The target was an ATP-binding cassette domain-containing protein from Hyphomicrobiales. Its site centered on the strand from I73 to D77, with E72 just before it, a helix bearing R65 and A66 on one side, and a largely nonpolar surface including I107, A124 and L175 on the other.

Target sequence: MSLNPAFTVARTLAEPLRQQNICPEGDIPERIRELMEKVELPRQLLDRRTTQLSGGQRQRVGIARALALEPEILIADEVTSALDVTIQAQVLGLFARLRRELSLTLILISHDLGVVRYLCEHVAVMQHGKLVEYGHTEDVLDRPQQAYTQELIAAIPKLSRRTSSGIQPGDTPLLAAGSKC

The starting design was a 75-residue minibinder whose first strand paired with that target strand.

Starting sequence: MPEESRSLRVTLEYNGKEYTGRISKNERPRKATLGGFVARYDPEEDEFIFYDADDPERVIRIPLSFLRALREEFR

Co-folded model of the target and the binder:
């Protein structure tokens, strides 16, 4: 389970702060409120259990928990793949803002070229855990040099039109990154 | 002092869970713990490997060359 269903949002955010000694116990309530603000969630949700949240709200709580540890690099694995289009757009906008505001390097593991184009200046194409091609996003996606990359990009319109066709997410082809500008 | 003695705080968000730790350019052959994930350097492929002992079907590999493009601490 991604979040502990027995925990409130407040407890969910407090736990990493305590476990990693990020701040004094007395400062934890203020830090939690700051985290909620960063992910654009109202403070009224703090007393809710994570099971009472929408999918988009749960995603934002997960992001807030990741930010609690003040990372310099955030690696996010398929963060929007389970979200509907409207919620996906909101989460992507949130990532773009956080990357800018926090001087955060964001590395995405994704199957979604649109997500990569929106958030990332660099992309690496991976096959069976090995680097196939990397560079600036538009160079790699618009002018792919390797056959595997060319085939991957060509296949995506077909996947969008049809059901997933049994393609398993176990071998994610794109590792993409954006850093602050 | 070695250049890579500065470690970077890394958080991995996987399947709605967060795993946190520190990595540096010279973390191999030493492993770094990110809570339930392990991060270690693979010199044969020149990659960092992140894996979850509780979910061995997924291994995340990040080429060092890709990290060098993103952060000067890896150059």
């Amino acid at each position: 389970m991604s979040l502990n269903p027995a925990f409130t949002v407040a407890r969910t955010l407090a736990e990493p702060l305590r476990q990693q000694n990020i701040c004094p116990e007395g400062d934890i309530p203020e830090r939690i409120r700051e985290l909620m603000e960063k992910v654009e969630l109202p403070r009224q949700l703090l007393d809710r259990r994570t099971t009472q949240l929408s999918g988009g709200q749960r995603q934002r709580v997960g992001i807030a928990r990741a930010l609690a540890l003040e990372p310099e690099i955030l690696i996010a694995d398929e963060v929007t793949s389970a979200l509907d289009v409207t919620i996906q757009a909101q989460v992507l906008g949130l990532f773009a803002r956080l990357r800018r505001e926090l001087s955060l390097t964001l590395i995405l593991i994704s199957h979604d070229l649109g997500v990569v184009r929106y958030l990332c200046e660099h992309v690496a194409v991976m096959q069976h855990g090995k680097l196939v091609e990397y560079g600036h996003t538009e160079d790699v996606l618009d002018r792919p040099q390797q056959a595997y990359t060319q085939e991957l990009i060509a296949a995506i319109p077909k996947l969008s039109r049809r059901t997933s066709s049994g393609i398993q997410p176990g071998d994610t082809p794109l590792l993409a990154a954006g850093s602050k500008c | 002092m070695p250049e890579e003695s500065r470690s970077l705080r890394v958080t991995l968000e996987y399947n709605g869970k967060e795993y946190t730790g520190r990595i540096s350019k010279n973390e191999r052959p030493r492993k770094a713990t990110l809570g339930g994930f392990v991060a270690r350097y693979d010199p044969e492929e020149d990659e960092f490997i992140f894996y979850d002992a509780d979910d061995p079907e997924r291994v995340i590999r990040i080429p060092l060359s890709f990290l060098r493009a993103l952060r000067e601490e890896f150059r």

All structures and binding effects here are computed predictions, not measurements. Each mutant was made from, and compared with, the best design so far, called the baseline.

The first mutant was R6->L/R71->M. Binder R6 had formed a salt bridge with target E72, while binder R71 hydrogen-bonded to target T105 and the E72 backbone. With both mutations, predicted engagement was severely impaired, and no reliable complex emerged. Nonpolar side chains cannot replace these polar interactions, although the cost of each mutation was not separated.

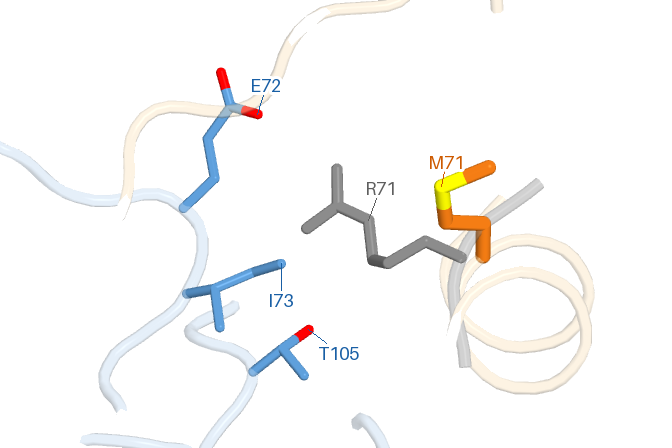
R71->M beside target E72, I73 and T105, with the old side chain gray, the new one orange and target residues blue. Here and below, any dashes link polar atoms that lie close in one sampled model; a bond that most other predictions lack is treated as absent in the text.

F50->I changed a binder ring that rested on target I75. Relative to the baseline, this mutant was predicted to bind far worse. Isoleucine only grazed I75, and other contacts were lost, including binder I62 against target I107. The shorter, branched side chain probably fitted the space poorly.

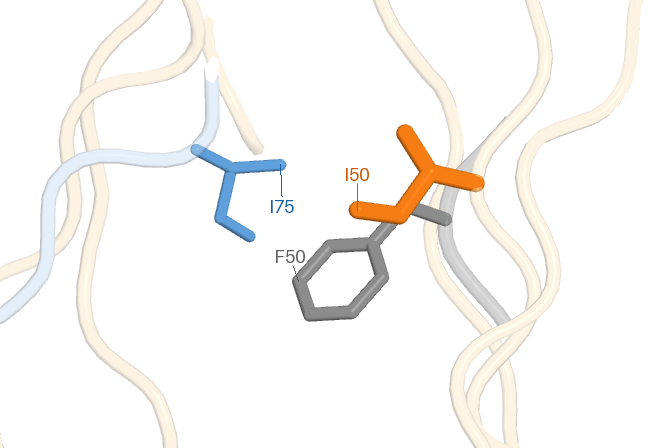
F50->I beside target I75.

K17->Y replaced a binder lysine that just brushed target S2 and R65. The mutation strongly disfavored predicted binding. Tyrosine made no consistent target contact, and neighboring binder E18 lost its contact with target A66. These small changes do not explain so large an effect.

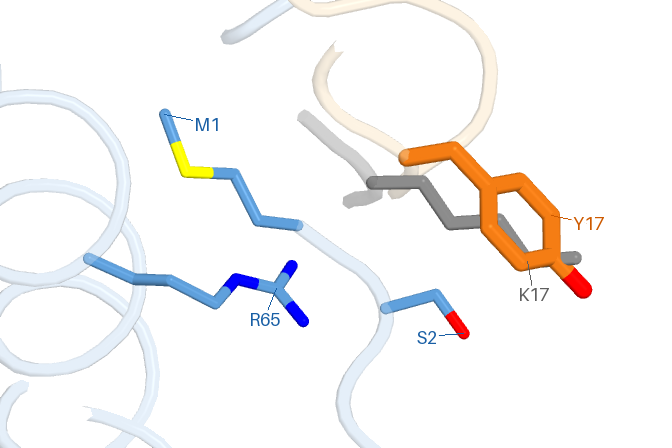
K17->Y beside target M1, S2 and R65.

V10->S altered a residue of the binder's pairing strand that lay against target I73 and I75. Bearing serine, the binder was expected to bind much less strongly, and it could not be placed with confidence. A small polar group probably left the isoleucines poorly covered, and serine also favors strands less than valine does.

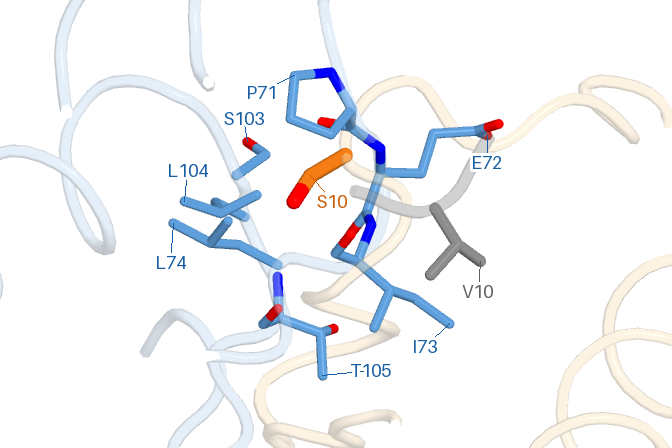
V10->S, overlaid on the baseline pose, beside target P71 to L74 and T105.

R9->F removed a binder arginine that formed a salt bridge with target E72 and hydrogen-bonded to the E70 backbone, while its main chain paired with target E72 and I73. According to the model, binding decreased greatly, leaving no dependable pose. Phenylalanine has neither the charge nor the side-chain hydrogen-bond donors that this acidic loop seemed to need.

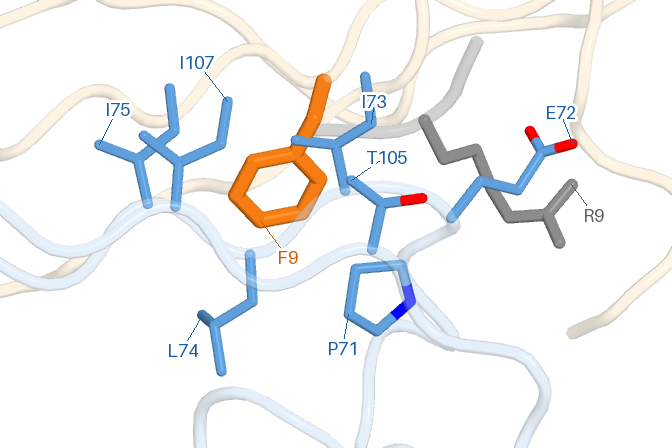
R9->F, overlaid on the baseline pose, beside target P71 to I75.

In F66->T/R71->G, binder F66 had covered target H122 to A124 and L175 to A177, and binder R71 had bonded to target T105 and E72. Predicted engagement was badly impaired, and the binder's position became uncertain. Shrinking both side chains probably sacrificed nonpolar burial and hydrogen bonds together.

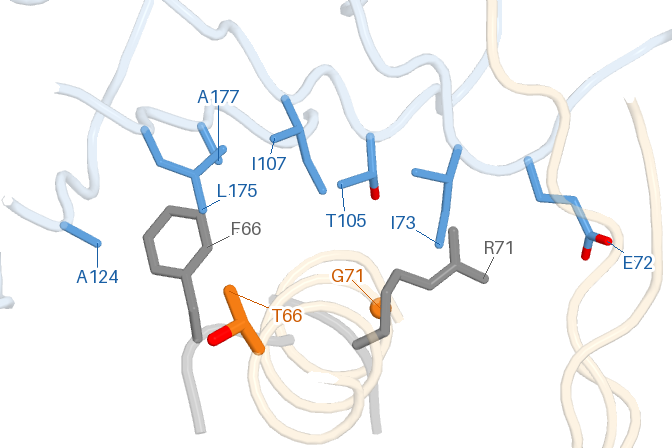
F66->T/R71->G, overlaid on the baseline pose, near target E72, T105, A124 and L175.

N15->D/F74->L changed two binder loop residues that only skimmed target S2 and I73, respectively. Compared with the baseline, predicted binding was far worse, with no credible complex. Such faint contacts do not account for the loss.

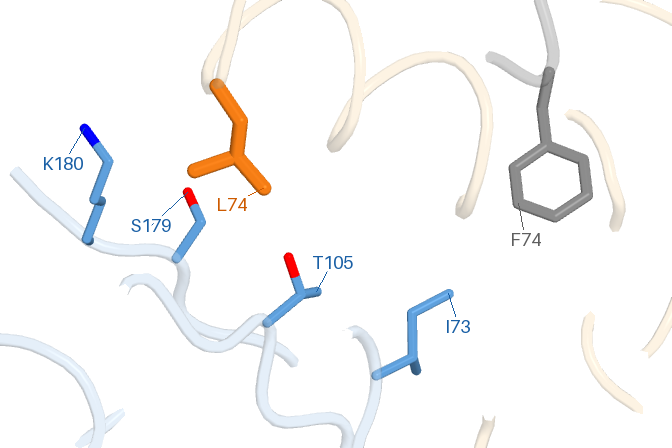
F74->L, overlaid on the baseline pose, near target I73, T105, S179 and K180.

T20->I enlarged a binder residue lying against target L69. The mutation disfavored modeled binding. Isoleucine kept L69 and reached target Q20, and binder I60 met target D77, but binder I62 lost target I107. The added bulk may have shifted the binder away from a more useful contact.

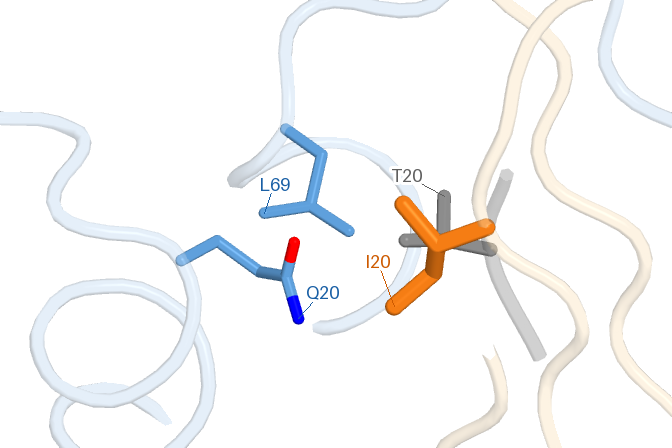
T20->I beside target Q20 and L69.

K17->I/E45->W replaced the marginal binder lysine along with binder E45, which formed a salt bridge with target K130. This mutant was expected to bind much less strongly and had no trustworthy pose. Losing the charge pair may have contributed, but replacing K17 alone with tyrosine had already been costly.

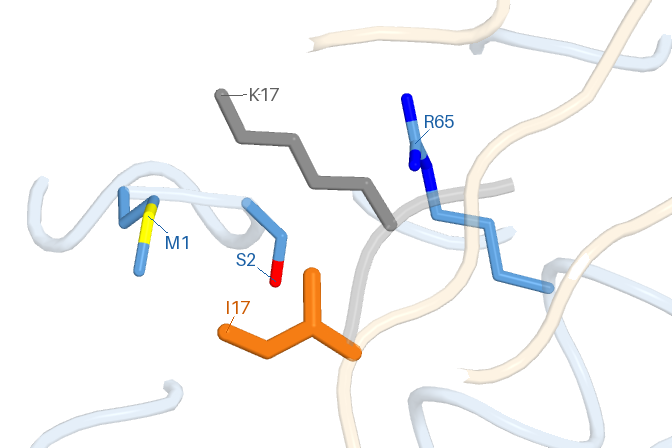
K17->I near target M1, S2 and R65.

E13->M changed a binder residue that touched target A76 and paired through its backbone with target I75 and D77. In the model, binding increased, and this mutant became the baseline. Methionine preserved the pairing and reached target I63, A66, L74 and V79, although binder G16 lost a hydrogen bond to target R65. A flexible, uncharged side chain probably suited this hydrophobic pocket better than a carboxylate, which is costly to bury.

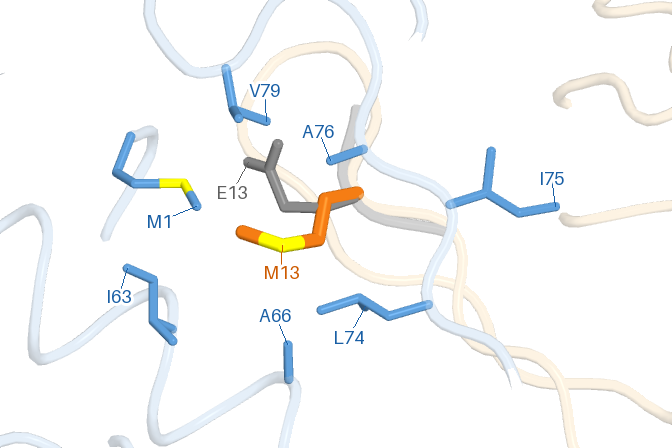
E13->M among target I63, A66, L74, A76 and V79.

R9->F was then tested with M13 present, where binder R9 still held target E70 and E72. Engagement was again predicted to be severely impaired. Phenylalanine retained the main-chain pairing and leaned on target L69, but the salt bridge and the bond to E70 were gone. Strand pairing and a new nonpolar contact apparently could not make up for them.

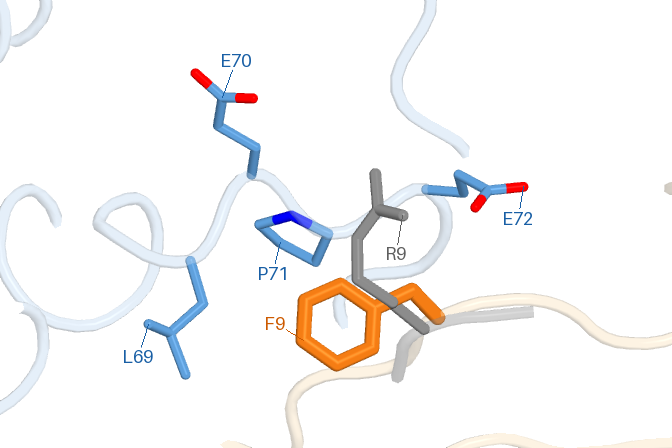
R9->F beside target L69, E70, P71 and E72.

L8->K/M13->Y altered binder L8, which lay against target E72 and I73, and the methionine in the pocket. Predicted binding fell far below the baseline, and no reliable arrangement was found. A rigid tyrosine may have crowded the pocket, or lysine may have covered I73 poorly.

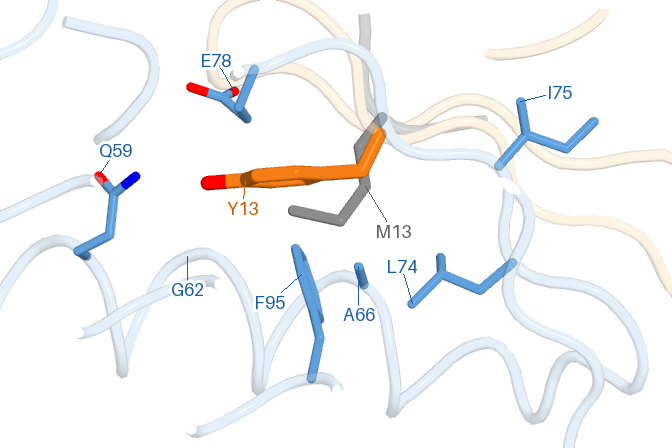
M13->Y near target G62, A66, L74 and F95.

F50->Y added a hydroxyl to the binder ring resting on target I75. The mutation disfavored predicted binding, and tyrosine no longer touched the target steadily. Since isoleucine had also loosened this contact, the position seemed to need both the shape and the nonpolar character of phenylalanine.

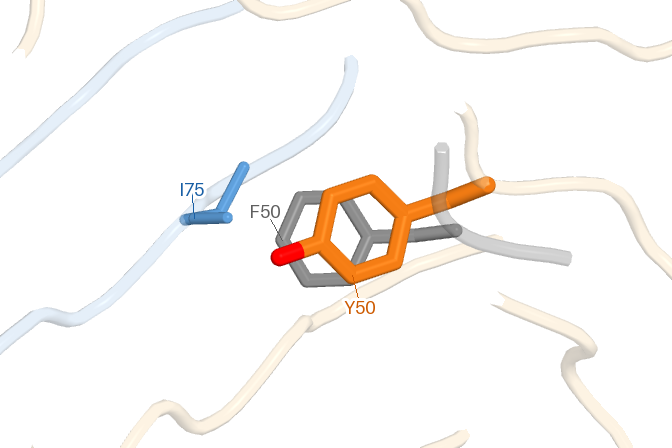
F50->Y beside target I75.

S65->K/F66->M changed adjacent residues of the binder helix, where S65 touched target Y134 and F66 covered the patch around target A124 and L175. The mutant was expected to bind more strongly and became the baseline. Lysine kept Y134, while methionine retained most of the patch, giving up target H122 and gaining Y134. Binder L70 also left H122, and binder R71 lost its bond to the target E72 backbone. Long, flexible side chains may have fitted better around Y134, but neither mutation could be credited alone.

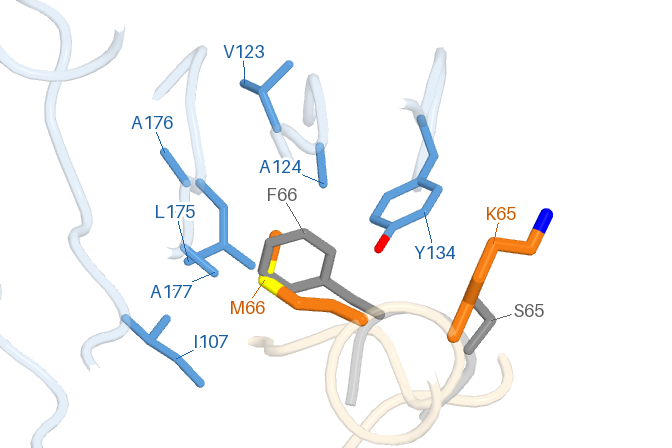
S65->K/F66->M near target V123, A124, Y134 and L175 to A177.

In Y14->R/E72->Y, binder Y14 had rested on target D77, whereas binder E72 had no stable target contact. According to the model, binding decreased. The new arginine formed a salt bridge with D77, and the new tyrosine touched target I73 and hydrogen-bonded to target T105 and the target E72 backbone. However, binder R9 lost its salt bridge with target E72, and binder G16 its backbone bond with target S2. Those losses may have outweighed the gains.

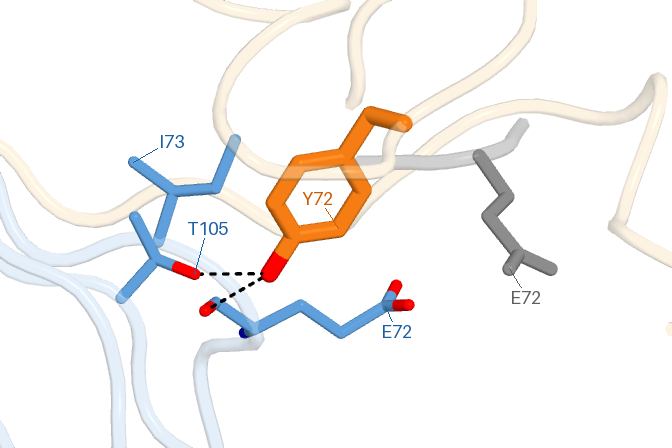
Binder E72->Y beside target E72, I73 and T105.

T20->S trimmed the binder threonine lying against target L69. Predicted engagement was roughly preserved, and the baseline was retained. Serine still touched L69; elsewhere, binder A69 met target H122, binder R75 approached the like-charged target K180, and binder G16 lost its bond with target S2. The methyl group of threonine appeared dispensable.

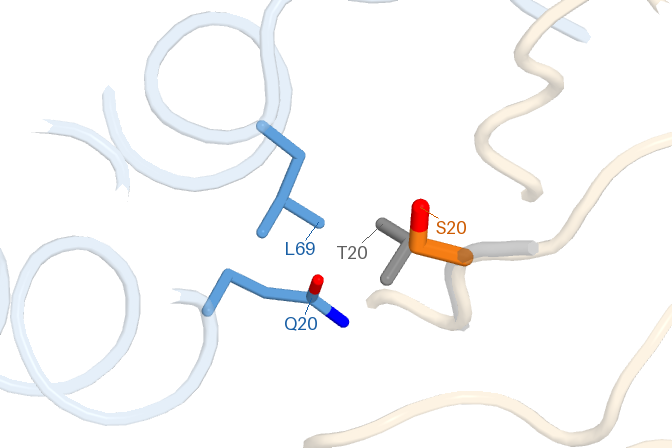
T20->S beside target Q20 and L69.

The best design overall carried E13->M/S65->K/F66->M. It had a confidently modeled interface and was predicted to bind far better than the starting design.

Final sequence: MPEESRSLRVTLMYNGKEYTGRISKNERPRKATLGGFVARYDPEEDEFIFYDADDPERVIRIPLKMLRALREEFR

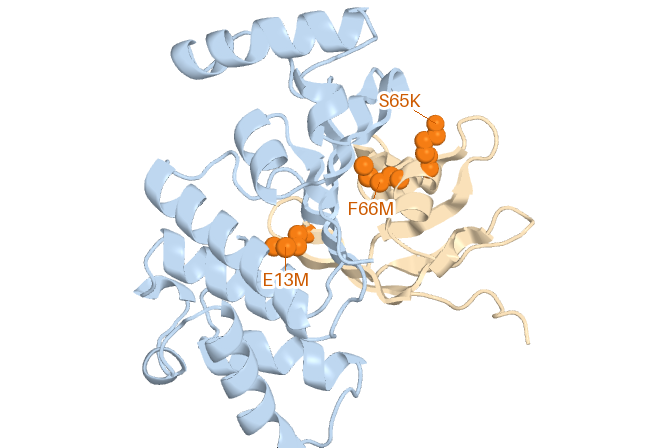
The final complex, with the target pale blue, the binder pale orange and the side chains that differ from the start as orange spheres.

For this target, the predictions favored a binder strand paired with target E72 to D77 and supported by nonpolar side chains on both faces. Binder V10 and F50 covered target I75, while a flexible methionine at binder position 13 reached the pocket of target I63, A66, L74 and V79. On the binder helix, lysine at 65 together with methionine at 66 suited the surface around target Y134, A124 and L175. The polar edge favored arginine at binder position 9 facing target E70 and E72, and probably at 6 and 71, although these were changed only in double mutants.

The predictions argued against serine at binder position 10, phenylalanine at 9, isoleucine or tyrosine at 50, and isoleucine in place of a small hydroxyl-bearing residue at 20. They also favored keeping binder K17 despite its faint contacts, and avoiding new contacts that come at the expense of the salt bridge between binder R9 and target E72.